# Shaping a minibinder around the loops of a phage ABA sandwich domain

The target is a phage ABA sandwich domain-containing protein from Alicyclobacillus macrosporangiidus, and the sequence here may cover just one domain. The site is mostly loop, with helices at its margins, and mixes aromatic side chains with arginines and exposed backbone.

Target sequence: MAGVEGEGTVKRWSEMTPRERDALVAEQVFGWTGCWANPHGLAAFGVPPGKTSRRGIGYYTTDISTAWQIIEHVKSKGFYIDVLSYADGYVAVTHDGQEPLNLDGTAPTASEAICIAALKAVGVNVE

The starting minibinder, 85 residues long: NSENANGKELSDEMLARISAGLDILVKAGLQKVAEALDRYATSVYAIGQIVPGAPTAEELMEAIRRRVTDPADREQLVRLVEAMQ

Backbone model:
Amino acid sequence: MAGVEGEGTVKRWSEMTPRERDALVAEQVFGWTGCWANPHGLAAFGVPPGKTSRRGIGYYTTDISTAWQIIEHVKSKGFYIDVLSYADGYVAVTHDGQEPLNLDGTAPTASEAICIAALKAVGVNVE
Amino acid sequence: NSENANGKELSDEMLARISAGLDILVKAGLQKVAEALDRYATSVYAIGQIVPGAPTAEELMEAIRRRVTDPADREQLVRLVEAMQ
């Protein structure tokens, strides 16, 4: 058994910068590989499925028009996200077209809420 | 023209230059210019997406010329933007 997971283990969502979060979305939701965010957490690049070199990662967590691409992506797979607005934030409610899936994302912005819901849907622990 | 259909491919050398440029800007306290550089670079190397708020190369170079006071850093950053064009 490889017990090498010391200080190099995965950051919690709360500890990530927005661009680190964007890279996680690209990797986990869209299947990008070799994803990298720079040490200042300002740039994110990765290799899209079917490509051999890095490309720029979209601003999924901070731009609603970019985050909407997530909704369309998961919709094509039968997973639906509804965005609800509240006084203090947003909830991205998940369902299969019939029943709630209870994989909801809650965040101060709609874009982050959508990202959290999508990440939960692919099995990522978003703490 | 089809200049943005698949985006440009990002070499390891260019990635290192972009990272170095971001480091210069952040250490100089120019967070907004660093964010602009990030958006510009992301837009050049994008695939299948639009990068909201990305400046043009000209807008970014002008911001660099106006705000970066160290002449060597300013020249390095302008050359970096030109190389991405």

The binder's N-terminal loop runs along target Ser53, Arg54 and Arg55. Its first helix lies against target Trp36, His40, Leu42 and Phe45, while its second reaches target Arg19, Gly56 and Tyr59.

Every structure and binding outcome here is a prediction, with nothing measured. Each step makes two mutations in the binder and is compared with the parent sequence, the best design up to that point.

## The second helix and the N-terminal loop

The first step changes Asp38 to Leu and Ala41 to Gly, and computed binding goes down sharply. The variant cannot be placed reliably on the target. Asp38 forms a salt bridge with target Arg19 and a hydrogen bond to target Tyr59, neither possible for a leucine side chain. Glycine also tends to weaken helices, so either mutation could be responsible.

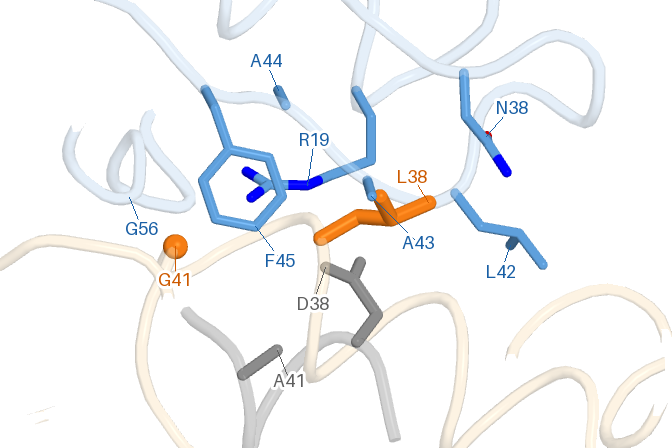
Asp38 to Leu and Ala41 to Gly, overlaid on the parent's pose near target Arg19, Leu42 and Phe45, with old side chains gray, new ones orange and target residues blue. Dashes in these pictures mark polar contacts in a single prediction; the discussion ignores those that don't recur across predictions.

With Glu9 to Ala and Leu10 to Phe, the modelled interface deteriorates. Alanine only grazes target Ser53, where glutamate rests against it. Phenylalanine keeps leucine's partners, target Phe45 and Arg54, but binder Leu22 loses target Leu42. The larger ring gains nothing and may nudge the first helix.

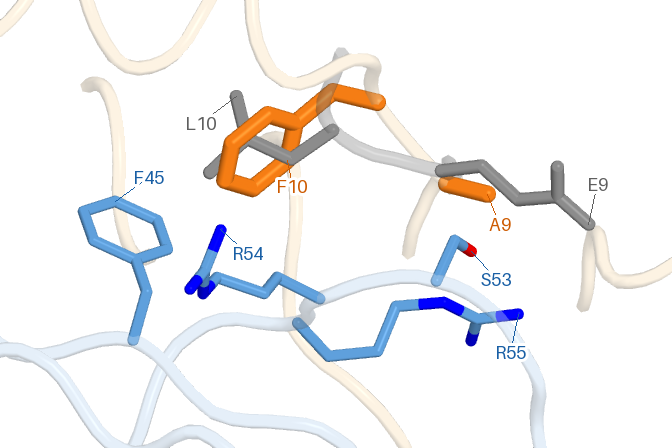
Leu10 to Phe and Glu9 to Ala, with target Phe45, Ser53, Arg54 and Arg55.

Asp38 to Glu and Ala41 to Thr leave computed binding about level, and the parent sequence stays. Glutamate preserves both the salt bridge to target Arg19 and the hydrogen bond to target Tyr59, suggesting that a longer acid fits. Threonine sits more fully against target Phe45, while binder Thr42 trades its hydrogen bond with target Arg19 for one with Tyr59.

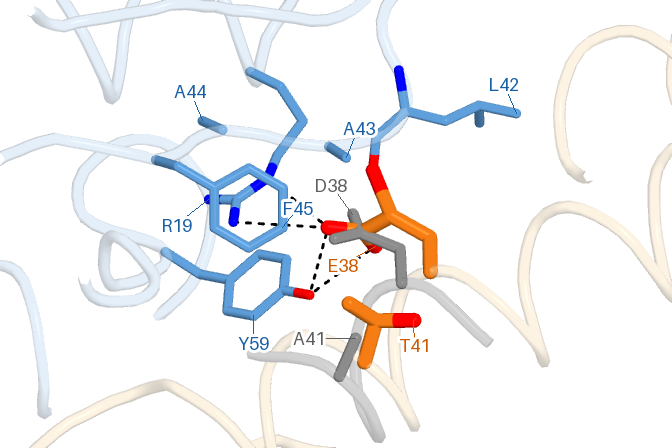
Asp38 to Glu and Ala41 to Thr, with target Arg19, Phe45 and Tyr59.

Next, Gly7 to Ala accompanies Leu10 to Phe, and computed binding goes down. Glycine's faint contact with target Arg55 disappears, and binder Glu9 comes off target Ser53. Phenylalanine again meets only target Phe45 and Arg54. Two setbacks make the ring a suspect, though it is never tested alone.

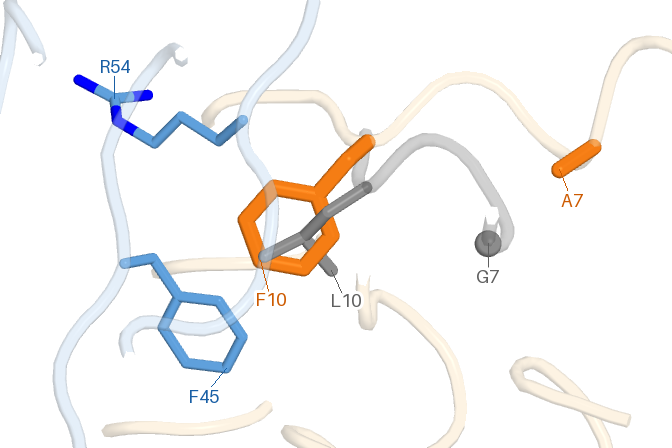
Leu10 to Phe and Gly7 to Ala, with target Phe45 and Arg54.

When Leu10 to Tyr is paired with Val51 to Ile, the modelled interface deteriorates badly. Tyrosine adds contact with target Arg55 and a backbone hydrogen bond to Arg54, and isoleucine keeps valine's hold on target Tyr59. However, binder Tyr45 loses target Phe45. Crowding there is plausible, but the contacts do not explain so large a drop.

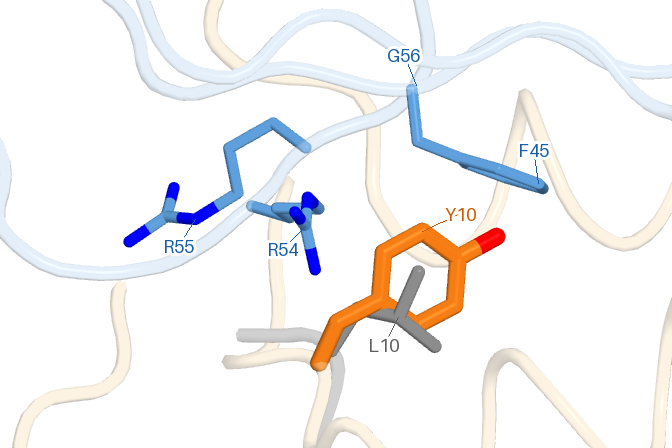
Leu10 to Tyr, with target Phe45, Arg54 and Arg55.

## The loop and first helix around target Phe45

Lys8 to Val and Ile18 to Ala send computed binding far down, leaving no dependable model of the complex. Lys8 hydrogen-bonds to target Arg55 through its backbone, a geometry that branched valine might disturb. Ile18 only brushes target Phe45, but shrinking it could remove support within the binder.

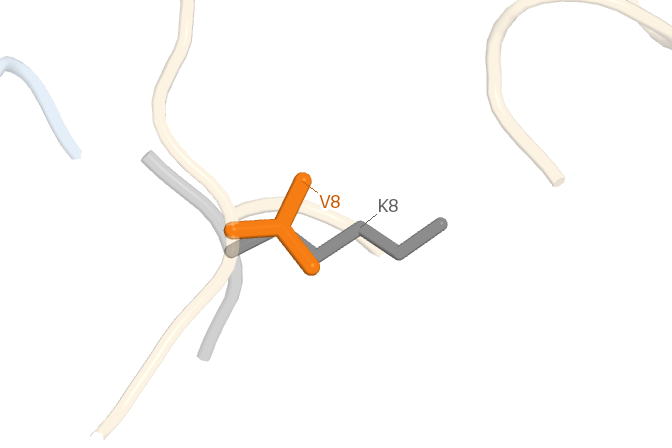
Lys8 to Val, with no target residue near enough to be drawn.

The following step makes Leu10 to Val and Leu15 to Met. The modelled interface improves, and both mutations enter the parent sequence. Valine keeps target Phe45 and Arg54, adds Arg55, and forms a backbone hydrogen bond with Arg54. Methionine retains leucine's contacts with target Trp36, Phe45 and Arg54, while binder Gly7 gains a backbone hydrogen bond to target Arg55.

A compact side chain beside a flexible one may let the loop settle against the target. The new bond to Arg54 cannot be the whole explanation, since the Tyr10 variant has it too.

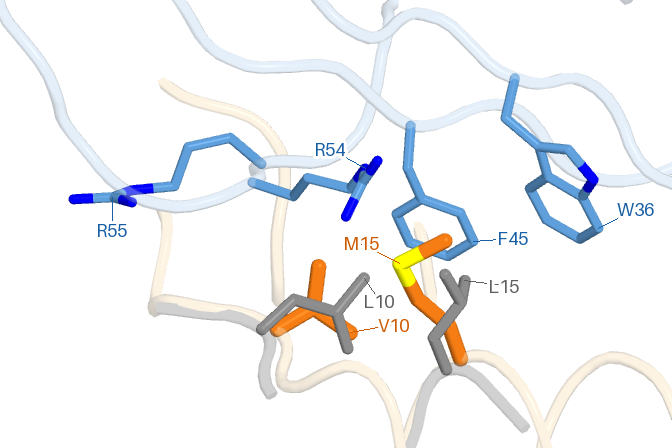
Leu10 to Val and Leu15 to Met, with target Trp36, Phe45, Arg54 and Arg55.

After Ser19 to Ala and Leu22 to Met, computed binding is essentially unchanged, so neither is kept. Alanine still touches target Trp36 but lacks serine's hydrogen bond to target Asn38. Methionine takes over leucine's contact with target Leu42. Both sites seem to tolerate modest substitutions.

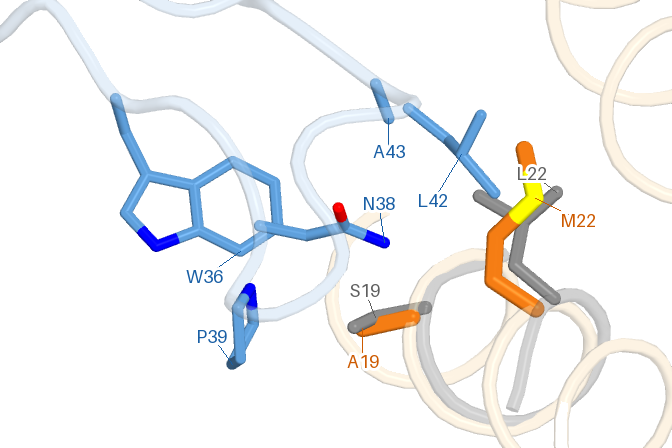
Leu22 to Met and Ser19 to Ala, with target Trp36, Asn38 and Leu42.

Computed binding goes down steeply with Val10 to Ile and Tyr45 to Val, and no convincing placement emerges. Binder Tyr45 lies against target Phe45 and shares a backbone hydrogen bond with target Gly56. Valine has less reach and suits helices poorly. That makes it the likelier cause, though the extra carbon at position 10 cannot be cleared.

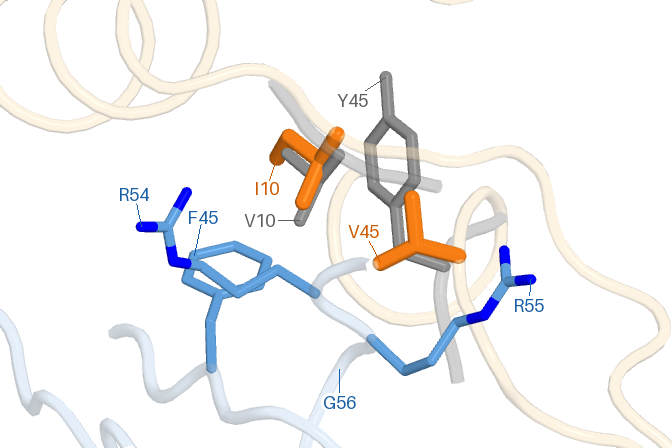
Val10 to Ile and Tyr45 to Val, with target Phe45, Arg54 and Gly56.

## The flanks of the site

Asp12 to Tyr comes with Arg39 to Val, and the modelled interface deteriorates severely. The salt bridge from Asp12 to target Arg54 vanishes, with tyrosine finding no lasting partner. Valine scarcely reaches target Tyr59, which the long arginine lies against. Losing both charge pairing and packing probably accounts for the decline.

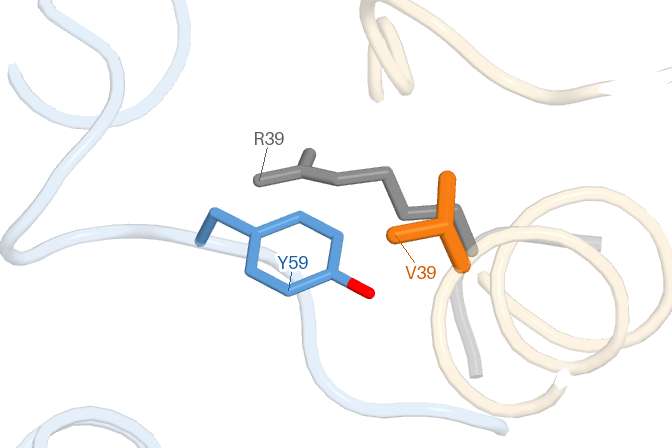
Arg39 to Val, with target Tyr59.

For Ser19 to Lys and Ile47 to Val, the result is a large fall in computed binding. Lysine keeps target Trp36 but drops the hydrogen bond to target Asn38, a loss the Ala19 variant tolerates. Valine still touches target Arg55, yet binder Ala46 and Gln49 leave target Gly56 and Gly58. Lysine's bulk and charge, or valine's shorter reach, may unseat the helices.

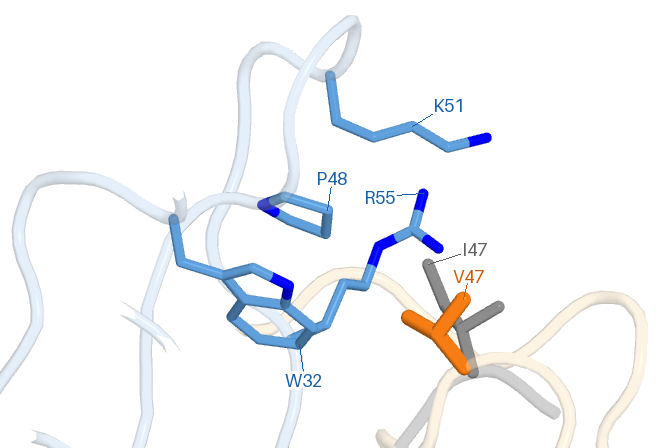
Ile47 to Val, with target Trp32, Pro48, Lys51 and Arg55.

Changing Ser2 to Tyr and Pro52 to Lys makes the modelled interface deteriorate greatly, and the binder's position becomes uncertain. Ser2 has no consistent target contact to lose. Pro52 rests against target Asp63, where lysine might seem a good charge match, but proline's rigidity may matter more. A disruptive new ring at the N-terminus is also possible.

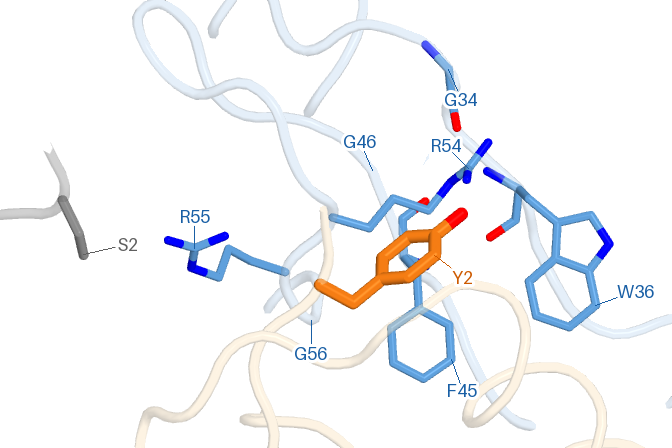
Ser2 to Tyr, overlaid on the parent's pose near target Trp36, Phe45 and Arg55.

Glu35 to Phe and Tyr45 to Arg take computed binding down a long way, with no trustworthy arrangement of the two chains. Glu35 only skims target Leu42. Arginine replaces the ring beside target Phe45 and brings positive charge toward an arginine-rich loop. Together with the Val45 variant, this suggests that the tyrosine is worth preserving.

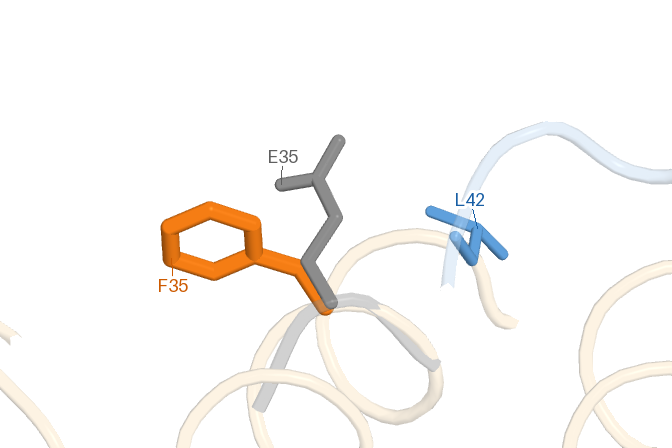
Glu35 to Phe, overlaid on the parent's pose beside target Leu42.

## Along the target's arginine loop

With Lys8 to Gln and Val10 to Asp, the modelled interface deteriorates drastically and the binding geometry is unresolved. Lys8 makes only glancing contact with target Arg54 and Arg55 in this parent. Aspartate might appear to suit those arginines, but Val10 also covers target Phe45, where burying a charge is likely to be costly.

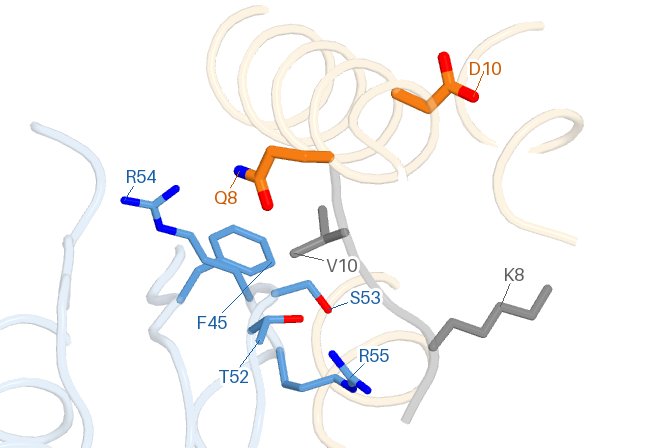
Val10 to Asp and Lys8 to Gln, overlaid on the parent's pose near target Phe45, Arg54 and Arg55.

Glu9 to Tyr and Asp23 to His are next, and computed binding goes down heavily. Tyrosine extends glutamate's contact with target Ser53 to Lys51 and Arg55, and histidine keeps the hydrogen bond to target His40. Meanwhile, binder Val10, Ala46 and Gln49 lose target Arg55, Gly56 and Gly58, respectively. Removing two acids near a positively charged surface may outweigh the added packing.

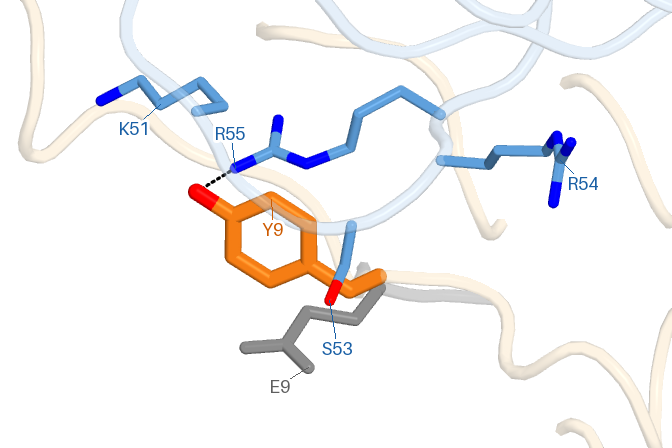
Glu9 to Tyr, with target Lys51, Ser53 and Arg55.

The modelled interface deteriorates markedly after Gly7 to Gln and Val51 to Lys. Glutamine still hydrogen-bonds to target Arg55, in place of glycine's backbone bond. Lysine abandons valine's contact with target Tyr59 and hardly reaches Asp63, and binder Arg39 loses target Tyr59 as well. Uncovering that ring may hurt, as may stiffening the loop at position 7.

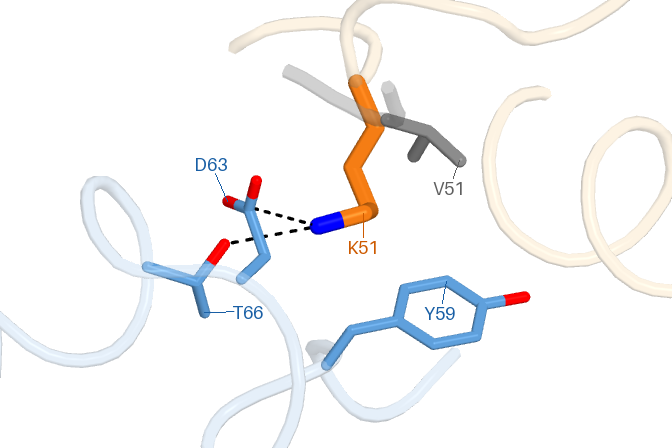
Val51 to Lys, with target Tyr59, Asp63 and Thr66.

## Around target Tyr59

Val10 to Leu and Ile47 to Tyr come together, and computed binding goes up. This becomes the parent sequence, with Met15 retained. The restored leucine lets go of target Arg55 but keeps Phe45, Arg54 and the backbone hydrogen bond. Where isoleucine touches target Arg55, tyrosine lies against target Gly58 and Tyr59, hydrogen-bonding to the Tyr59 backbone and to Thr66.

The binder shifts, bringing its Ile18 onto target Phe45 and its Ala46 onto target Ile57. In exchange, binder Asp38 gives up its salt bridge to target Arg19, and binder Tyr45 leaves target Phe45. Tyr47 probably drives the gain, since it offers a flat ring and a hydroxyl to exposed backbone, although no variant separates the two mutations.

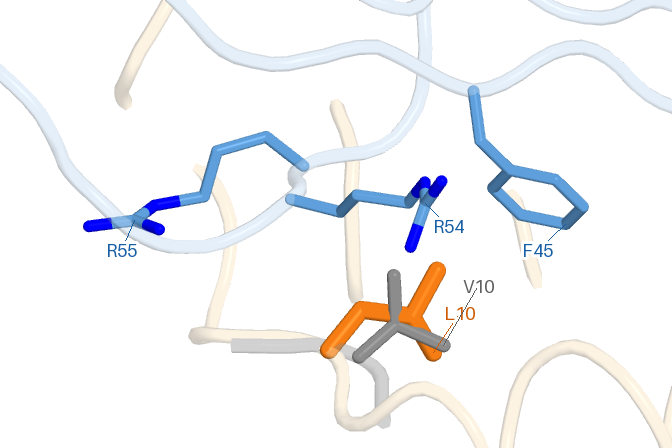
Val10 to Leu, with target Phe45, Arg54 and Arg55.

Gln31 to Met and Asp38 to Tyr make the modelled interface deteriorate substantially. Methionine loses glutamine's light touch on target Leu42. Tyrosine sits against target Leu42 and Tyr59 but lacks aspartate's hydrogen bond to the latter. That bond may matter even without the salt bridge, which would fit glutamate being tolerated here and leucine faring poorly.

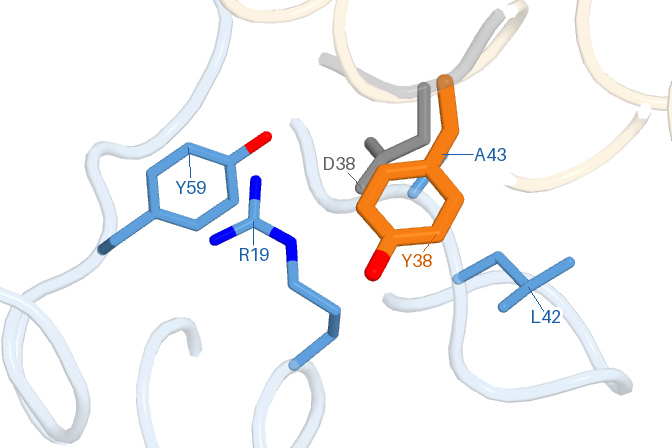
Asp38 to Tyr, with target Arg19, Leu42 and Tyr59.

With Gly7 to Trp and Arg39 to Tyr, computed binding goes down dramatically, and no credible complex is predicted. Gly7 offers its backbone to target Arg55, an approach that bulky tryptophan could obstruct. Arg39 is only marginally in contact with target Tyr59 in this parent, so its contacts say little about its share of the loss.

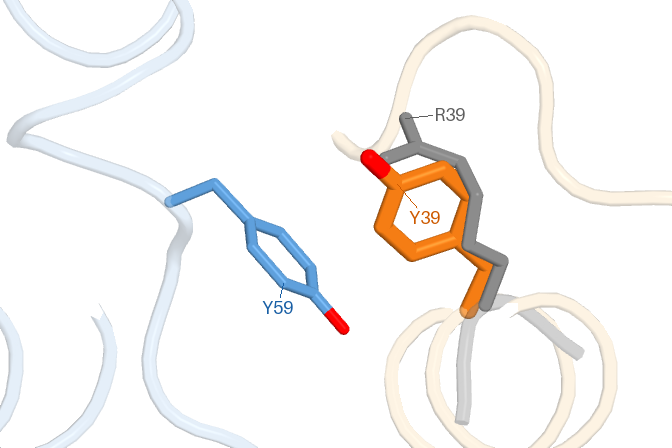
Arg39 to Tyr, with target Tyr59.

## What this target asks of a binder

The best design overall differs from the start by Leu15 to Met and Ile47 to Tyr, with position 10 back at leucine. Its computed binding is far above the start's, and its interface is predicted with confidence.

Final sequence: NSENANGKELSDEMMARISAGLDILVKAGLQKVAEALDRYATSVYAYGQIVPGAPTAEELMEAIRRRVTDPADREQLVRLVEAMQ

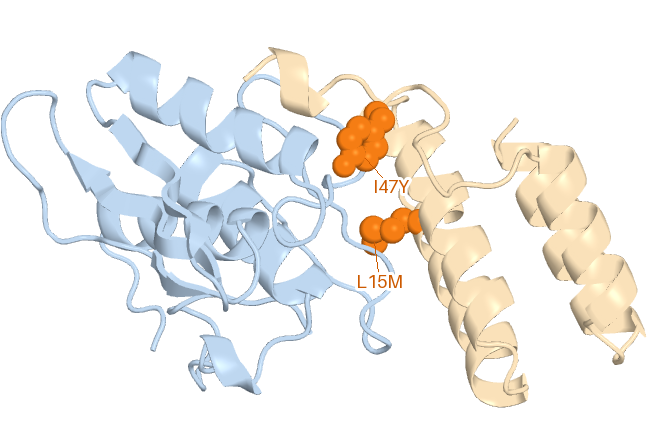
The whole final complex, with the target pale blue, the binder pale orange and side chains that differ from the start as orange spheres.

Because the mutations come in pairs, preferences at single positions are inferences. The predictions favor a nonpolar cluster around target Phe45, with Leu or Val at binder position 10, Met at 15 and Ile at 18. Beside it, the binder's loop follows target Arg54 and Arg55 through backbone hydrogen bonds from Gly7 and residue 10, with Glu9 alongside and Asp12 supplying a salt bridge. On the first helix, Leu or Met at 22 covers target Leu42, and Asp23 pairs with target His40.

On the second helix, the predictions favor an acid at 38 to hydrogen-bond with target Tyr59, and keeping Tyr45, whose backbone meets target Gly56. They also favor Tyr at 47, where it can lie along target Gly58 and Tyr59 and reach Thr66.

The models argue against rings or a negative charge at binder position 10, any of the tested replacements for Gly7, removing the acids at 9, 12, 23 and 38, and lysine at 19, 51 or 52. Above all, they favor added bulk only where it finds both a surface to cover and hydrogen-bond partners.